The target is ADP-ribosyl cyclase/cyclic ADP-ribose hydrolase.

Target sequence: MEFASSSFLTSEPHFIHDVFINFGGEDIGRRFVSHLHSVLLQAQVKTFISQENLQQGMKVEEHIRAIGGTKITIIVFSKSYAESTCCLLELEKIIECHQTFGQIVLPVFYEIDPLDVRHQKDDFGKALEEAAHKIYSAEQVEHALSSWSHALTTTAGMTGWDIRDFRGQKLILSRKCID

Starting minibinder sequence: MAFGPFPDEQLEAFLAAVFSMEDEAERQRHFAVLNILNGNDPELERLFREALGRRELSAREKARRVVELYRRARAQ

Predicted complex (target, then binder):
């Protein structure tokens, strides 16, 4: 079935990219995300990469709009993830898109225990609290943490990929790790 | 790295959306994301290709078939 025209007669969400990669930390960007992007590019997957939420010349609002125009979001959880307030703001948009139009969310756990993300434990939890205090007043912090905690628990409870052995051996432990 | 059998509804919904795409190149790109993250498991790709060739099945029926057969293959 062929549509007559999309420029004047119909208005549908314009998906600019196939994939949005949500991640935090320059180290994870060099070590893993660049490799993932390269493999996706070879498969001609149109990918938007969130390298740094504070990247030169690009505002968080542009990342938020890109998420809304993407069918698949890959979330790369790492020890550095919660250190980026922009990643956490993007996560809010990702959950919204998942709930409103069924955006596909694919969590990847890079050198981090999924349970640490799901339960916001130890250093991950400390980084999450610090991120909230960076951008919210004392009255807002509890609400922000509750919102982010819910999003993290939801996404880290999804079926995902655990990258503990890069040389191609894979372990999916989300069910075992959760229980 | 592999898809877990839980939750199957998300995998099925993803595949149903992919099978619903009229553009062959778009279908292939979106399946490639899943396949790459799954480590390019030949069984998943084989089941996807087999289901794509079943013109009598709806997109949702194709997705369900892939999920059921893949889970069975990996439960062993």

Every structure and binding outcome here comes from prediction, not measurement.

The first variant makes L37I in the binder's second helix, where leucine rests against target W161. It is predicted to bind far more weakly than the starting design, which remains the running best. No reliable pose emerges, so the cause is uncertain. Isoleucine is the same size as leucine but branches closer to the backbone, which suggests that shape matters here as well as hydrophobicity.

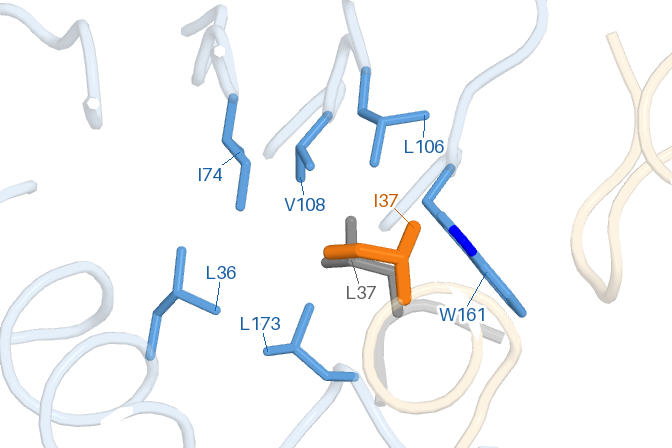
L37I, with the old side chain in gray, the new one in orange, and target L36, I74, L106, V108, W161 and L173 in blue. Each close-up shows one of several predicted models, with close polar atoms joined by dashes; the text counts only contacts that most of the models share.

Q10S shortens a glutamine in the first helix that only grazes target T159. Following this mutation, the target is expected to be bound about as well as before. Serine also grazes T159, while binder F3 gains contact with target L36 and binder P7 with target W161. The longer side chain apparently adds little in this design. Q10 stays.

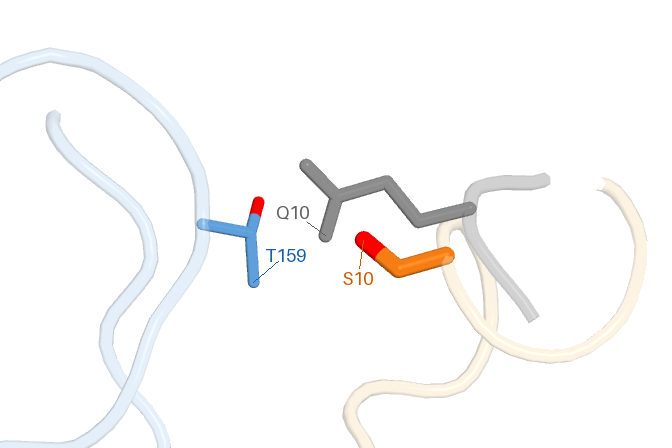
Q10S beside target T159, with the old binder laid onto the new pose.

A17R replaces a first-helix alanine that has no consistent contact with the target. In the prediction, the change seems to help. Arginine lies against target I104 and donates a hydrogen bond to the backbone of target G102. Its length probably lets it bridge a gap that alanine cannot, offering a nonpolar stem and a polar tip. This variant becomes the running best.

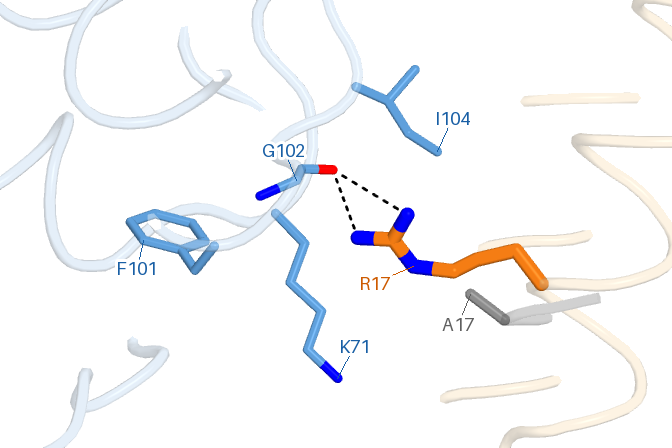
A17R with target K71, F101, G102 and I104.

I36T alters a second-helix isoleucine that sits against target V39 and L40. The variant is predicted to bind far more weakly than the running best. Threonine touches both residues, but the pose shifts: binder F14 trades target I72 for L106, and binder R29 leaves target Q44. A smaller side chain bearing a hydroxyl likely suits this nonpolar helix surface poorly. I36 is kept.

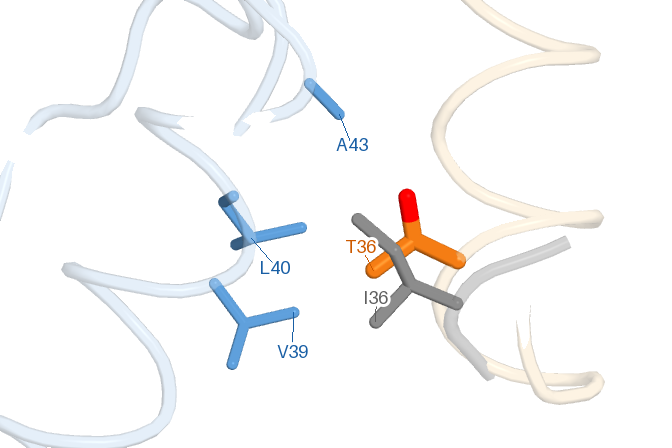
I36T with target V39, L40 and A43.

P7S changes a proline in the binder's N-terminal loop that leans on target T159. After this mutation, computed binding is much worse. Serine makes no lasting target contact, although binder V33 picks up target L40. The proline ring probably supplies both a packing surface and a restraint on the loop, and serine offers neither. P7 stays.

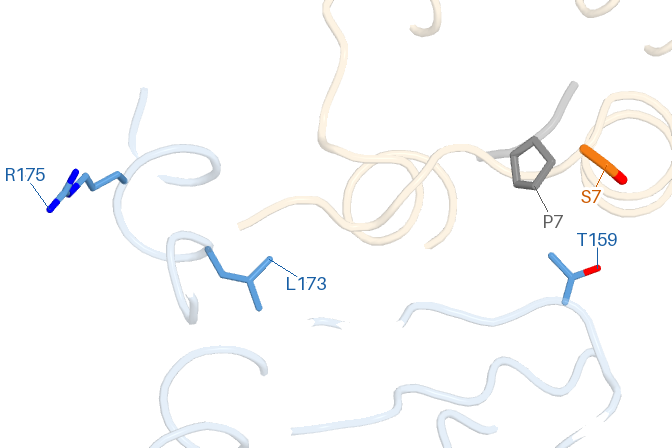
P7S with target T159, L173 and R175.

R29N replaces a second-helix arginine that forms a salt bridge with target D18, touches target Q44 and V45, and lies near the like-charged target K46. The change appears to hurt predicted binding badly. The binder adopts a different pose, with asparagine against target F166. A short, neutral side chain cannot make the salt bridge, which may be what holds the original orientation. R29 is retained.

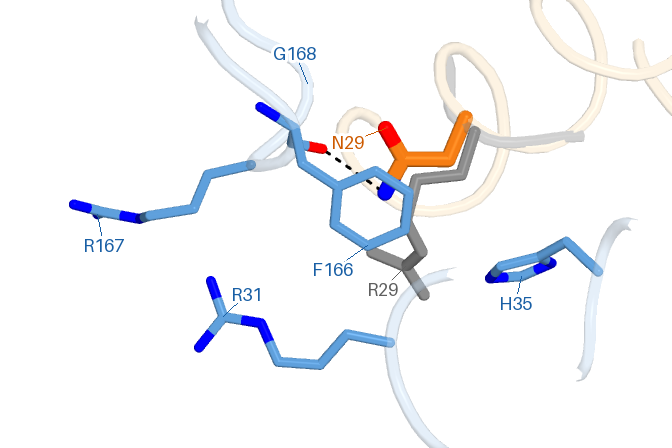
R29N with target R31, H35, F166, R167 and G168, the old binder laid onto the new pose.

A2R lengthens a loop alanine that only brushes target K170. This variant is predicted to bind more strongly than the running best. Arginine finds no consistent partner on the target, and binder R29 loses its contact with target Q44, so the contacts do not explain the gain. The running best now carries A2R+A17R.

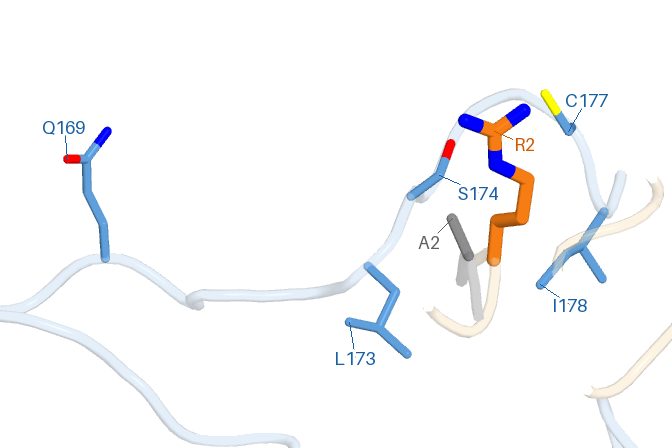
A2R with target Q169, L173, S174, C177 and I178.

F14A removes a first-helix aromatic ring that covers target I72 and I104. With this mutation, the target is expected to be bound far worse, and the binder cannot be placed with confidence. Both isoleucines lie in strands and present a hydrophobic surface that a lone methyl group is probably too small to bury. F14 stays.

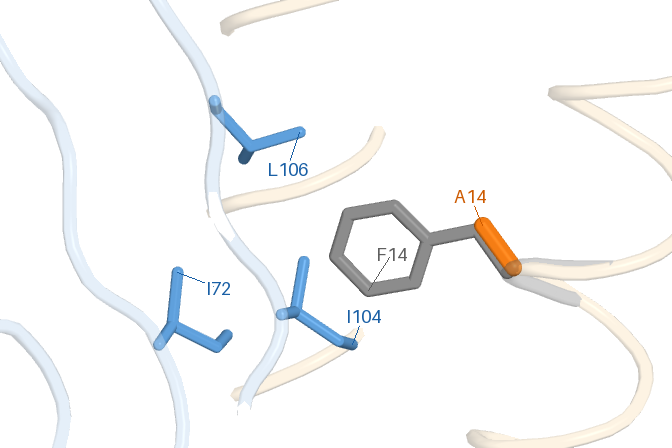
F14A with target I72, I104 and L106, the variant laid onto the earlier design's pose.

R17Q exchanges the arginine that touches target I104 and hydrogen-bonds to the backbone of target G102. The change seems to hurt modelled binding. Glutamine preserves the I104 contact but loses the hydrogen bond. Together with the alanine comparison, this suggests that reaching the target backbone is an important part of what arginine contributes. R17 is carried forward.

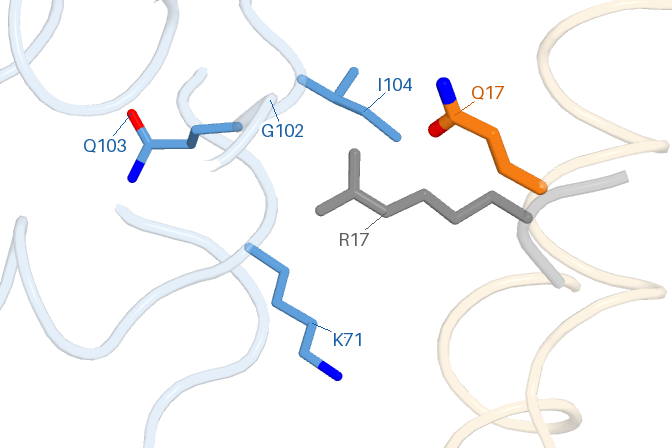
R17Q with target K71, G102, Q103 and I104.

P7A returns to the loop proline resting on target T159. This variant is predicted to bind more weakly than the running best. Alanine only skims T159, and the pose shifts. Binder M1 and F3 lose target F32, and F3 also loses target L36, while the second helix gains contacts. As with serine, losing the ring probably loosens the loop and its packing, and P7 is kept.

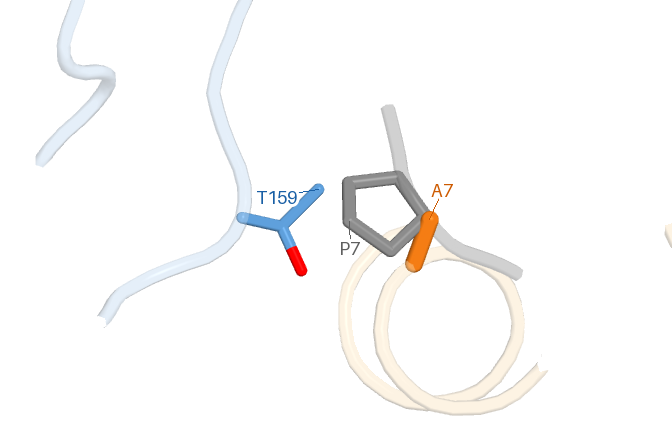
P7A beside target T159, with the old binder laid onto the new pose.

R29E reverses the charge of the arginine paired with target D18. Following the mutation, computed binding is far worse. The binder takes a different pose, where glutamate forms a salt bridge with target R31, hydrogen-bonds to target Y110 and the backbone of target F32, and touches target K170. Repulsion from D18 plausibly disfavors the original arrangement, and new contacts elsewhere need not mean a better design. R29 stays.

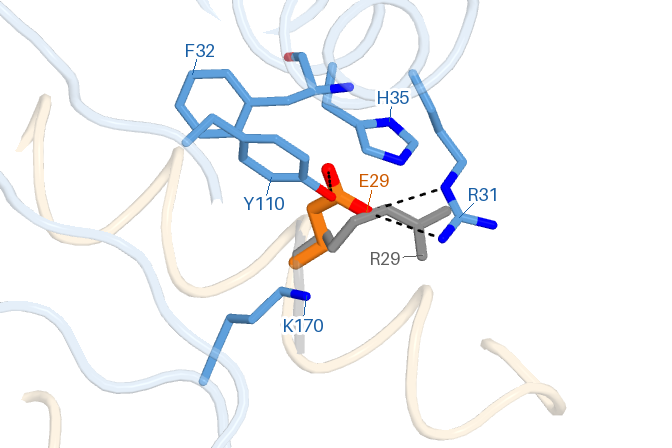
R29E with target R31, F32, H35, Y110 and K170, the old binder laid onto the new pose.

I36W puts a large aromatic group in place of the isoleucine touching target V39. The change seems to hurt greatly in the prediction, and no dependable pose is found. Tryptophan may be too bulky to fit against the target helix. Taken with threonine, it points to a need for a medium-sized nonpolar side chain, and I36 remains.

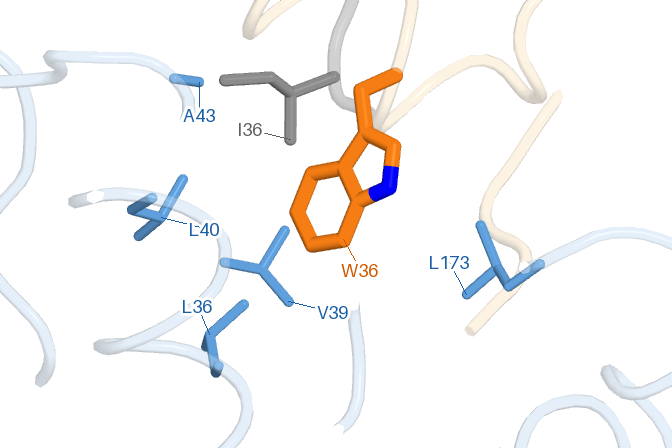
I36W with target L36, V39, L40, A43 and L173.

V33I adds one carbon to a second-helix valine nestled among target V19, V45 and I72. The variant is predicted to bind far more weakly than the running best. Isoleucine keeps V19 and V45 but loses I72 as the pose shifts. Binder F14 also leaves I72 for target L106, and the backbone of binder G4 loses its hydrogen bond to target W161. The pocket seems so snug that a little extra bulk displaces the binder. V33 is kept.

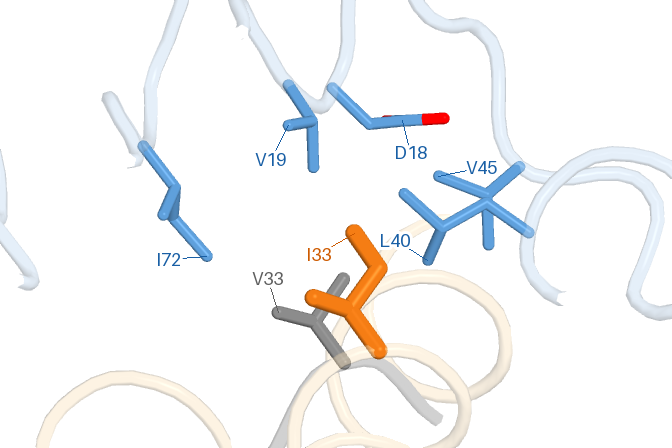
V33I with target D18, V19, L40, V45 and I72.

V33Y places a phenol ring at the same position, where valine meets target V19, V45 and I72. With tyrosine there, the target is expected to be bound much worse. There is no trustworthy pose to inspect, but the result fits the idea of a pocket with little room beyond what valine fills. The running best is unchanged.

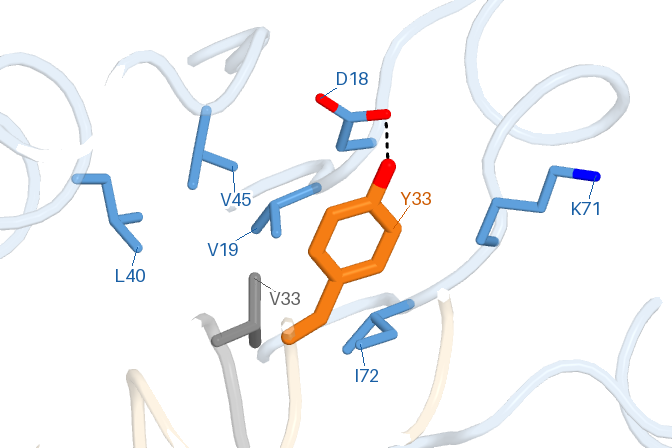
V33Y with target D18, V19, L40, V45, K71 and I72.

L37F replaces the leucine that lies against target W161 and hydrogen-bonds to it through the binder's backbone. The change seems to help predicted binding. Phenylalanine keeps both interactions and also reaches target L36, I74, L106 and V108. Elsewhere, binder F6 gains target L106 and binder R29 regains target Q44. The ring likely fills a hydrophobic pocket that leucine only partly occupies and isoleucine fits poorly. L37F joins the running best.

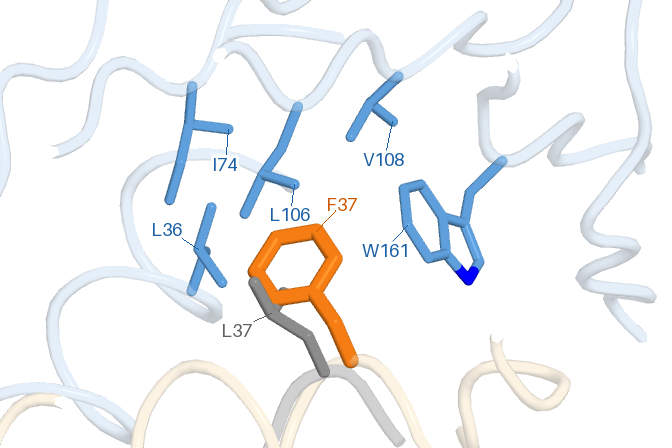
L37F with target L36, I74, L106, V108 and W161.

R29I substitutes a hydrophobic residue for the arginine that pairs with target D18 and lies along target Q44 and K46. This variant is predicted to bind far more weakly than the running best, and its placement is uncertain. Removing a positive charge near K46 apparently cannot make up for losing the salt bridge, which asparagine and glutamate also give up. R29 stays.

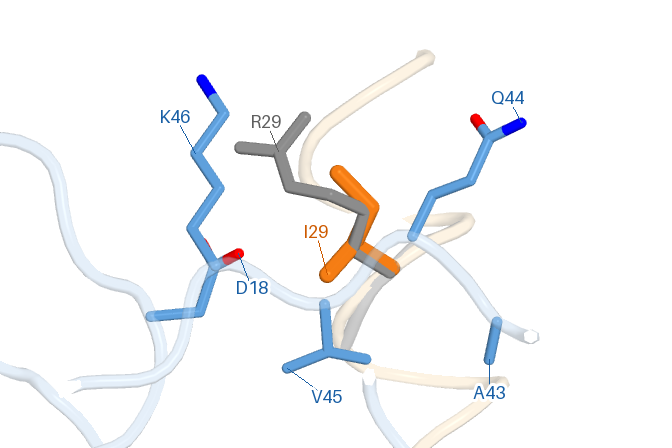
R29I with target D18, A43, Q44, V45 and K46, the variant laid onto the earlier design's pose.

The best design overall is A2R+A17R+L37F. It is predicted to bind far better than the starting design, and its interface is modelled with confidence.

Final sequence: MRFGPFPDEQLEAFLARVFSMEDEAERQRHFAVLNIFNGNDPELERLFREALGRRELSAREKARRVVELYRRARAQ

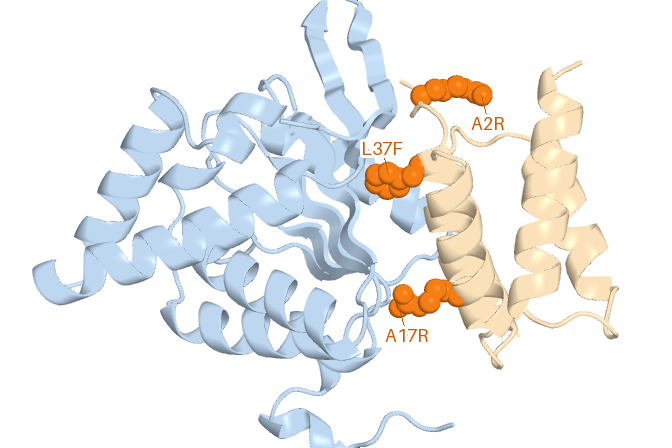
The final complex, with the target in pale blue, the binder in pale orange and the side chains of A2R+A17R+L37F as orange spheres.

The predictions favor a binder that covers this target's hydrophobic strands and neighboring helix with closely fitted side chains. Phenylalanine suits binder position 37, in the pocket lined by target L36, I74, L106, V108 and W161, and position 14, over target I72 and I104. Position 33 favors the small valine, and position 36 a medium nonpolar residue such as isoleucine. Proline at position 7 appears to steady the loop against target T159.

Around that core, the predictions favor arginine at binder position 29, for the salt bridge with target D18, and at position 17, to reach the backbone of target G102. Arginine is also favored at position 2, without a clear structural reason, while position 10 tolerates serine. The changes to avoid are extra bulk at 33, a polar or very large residue at 36, branching near the backbone at 37, loss of the ring at 7 or 14, and loss of the long, positive side chain at 17 or 29.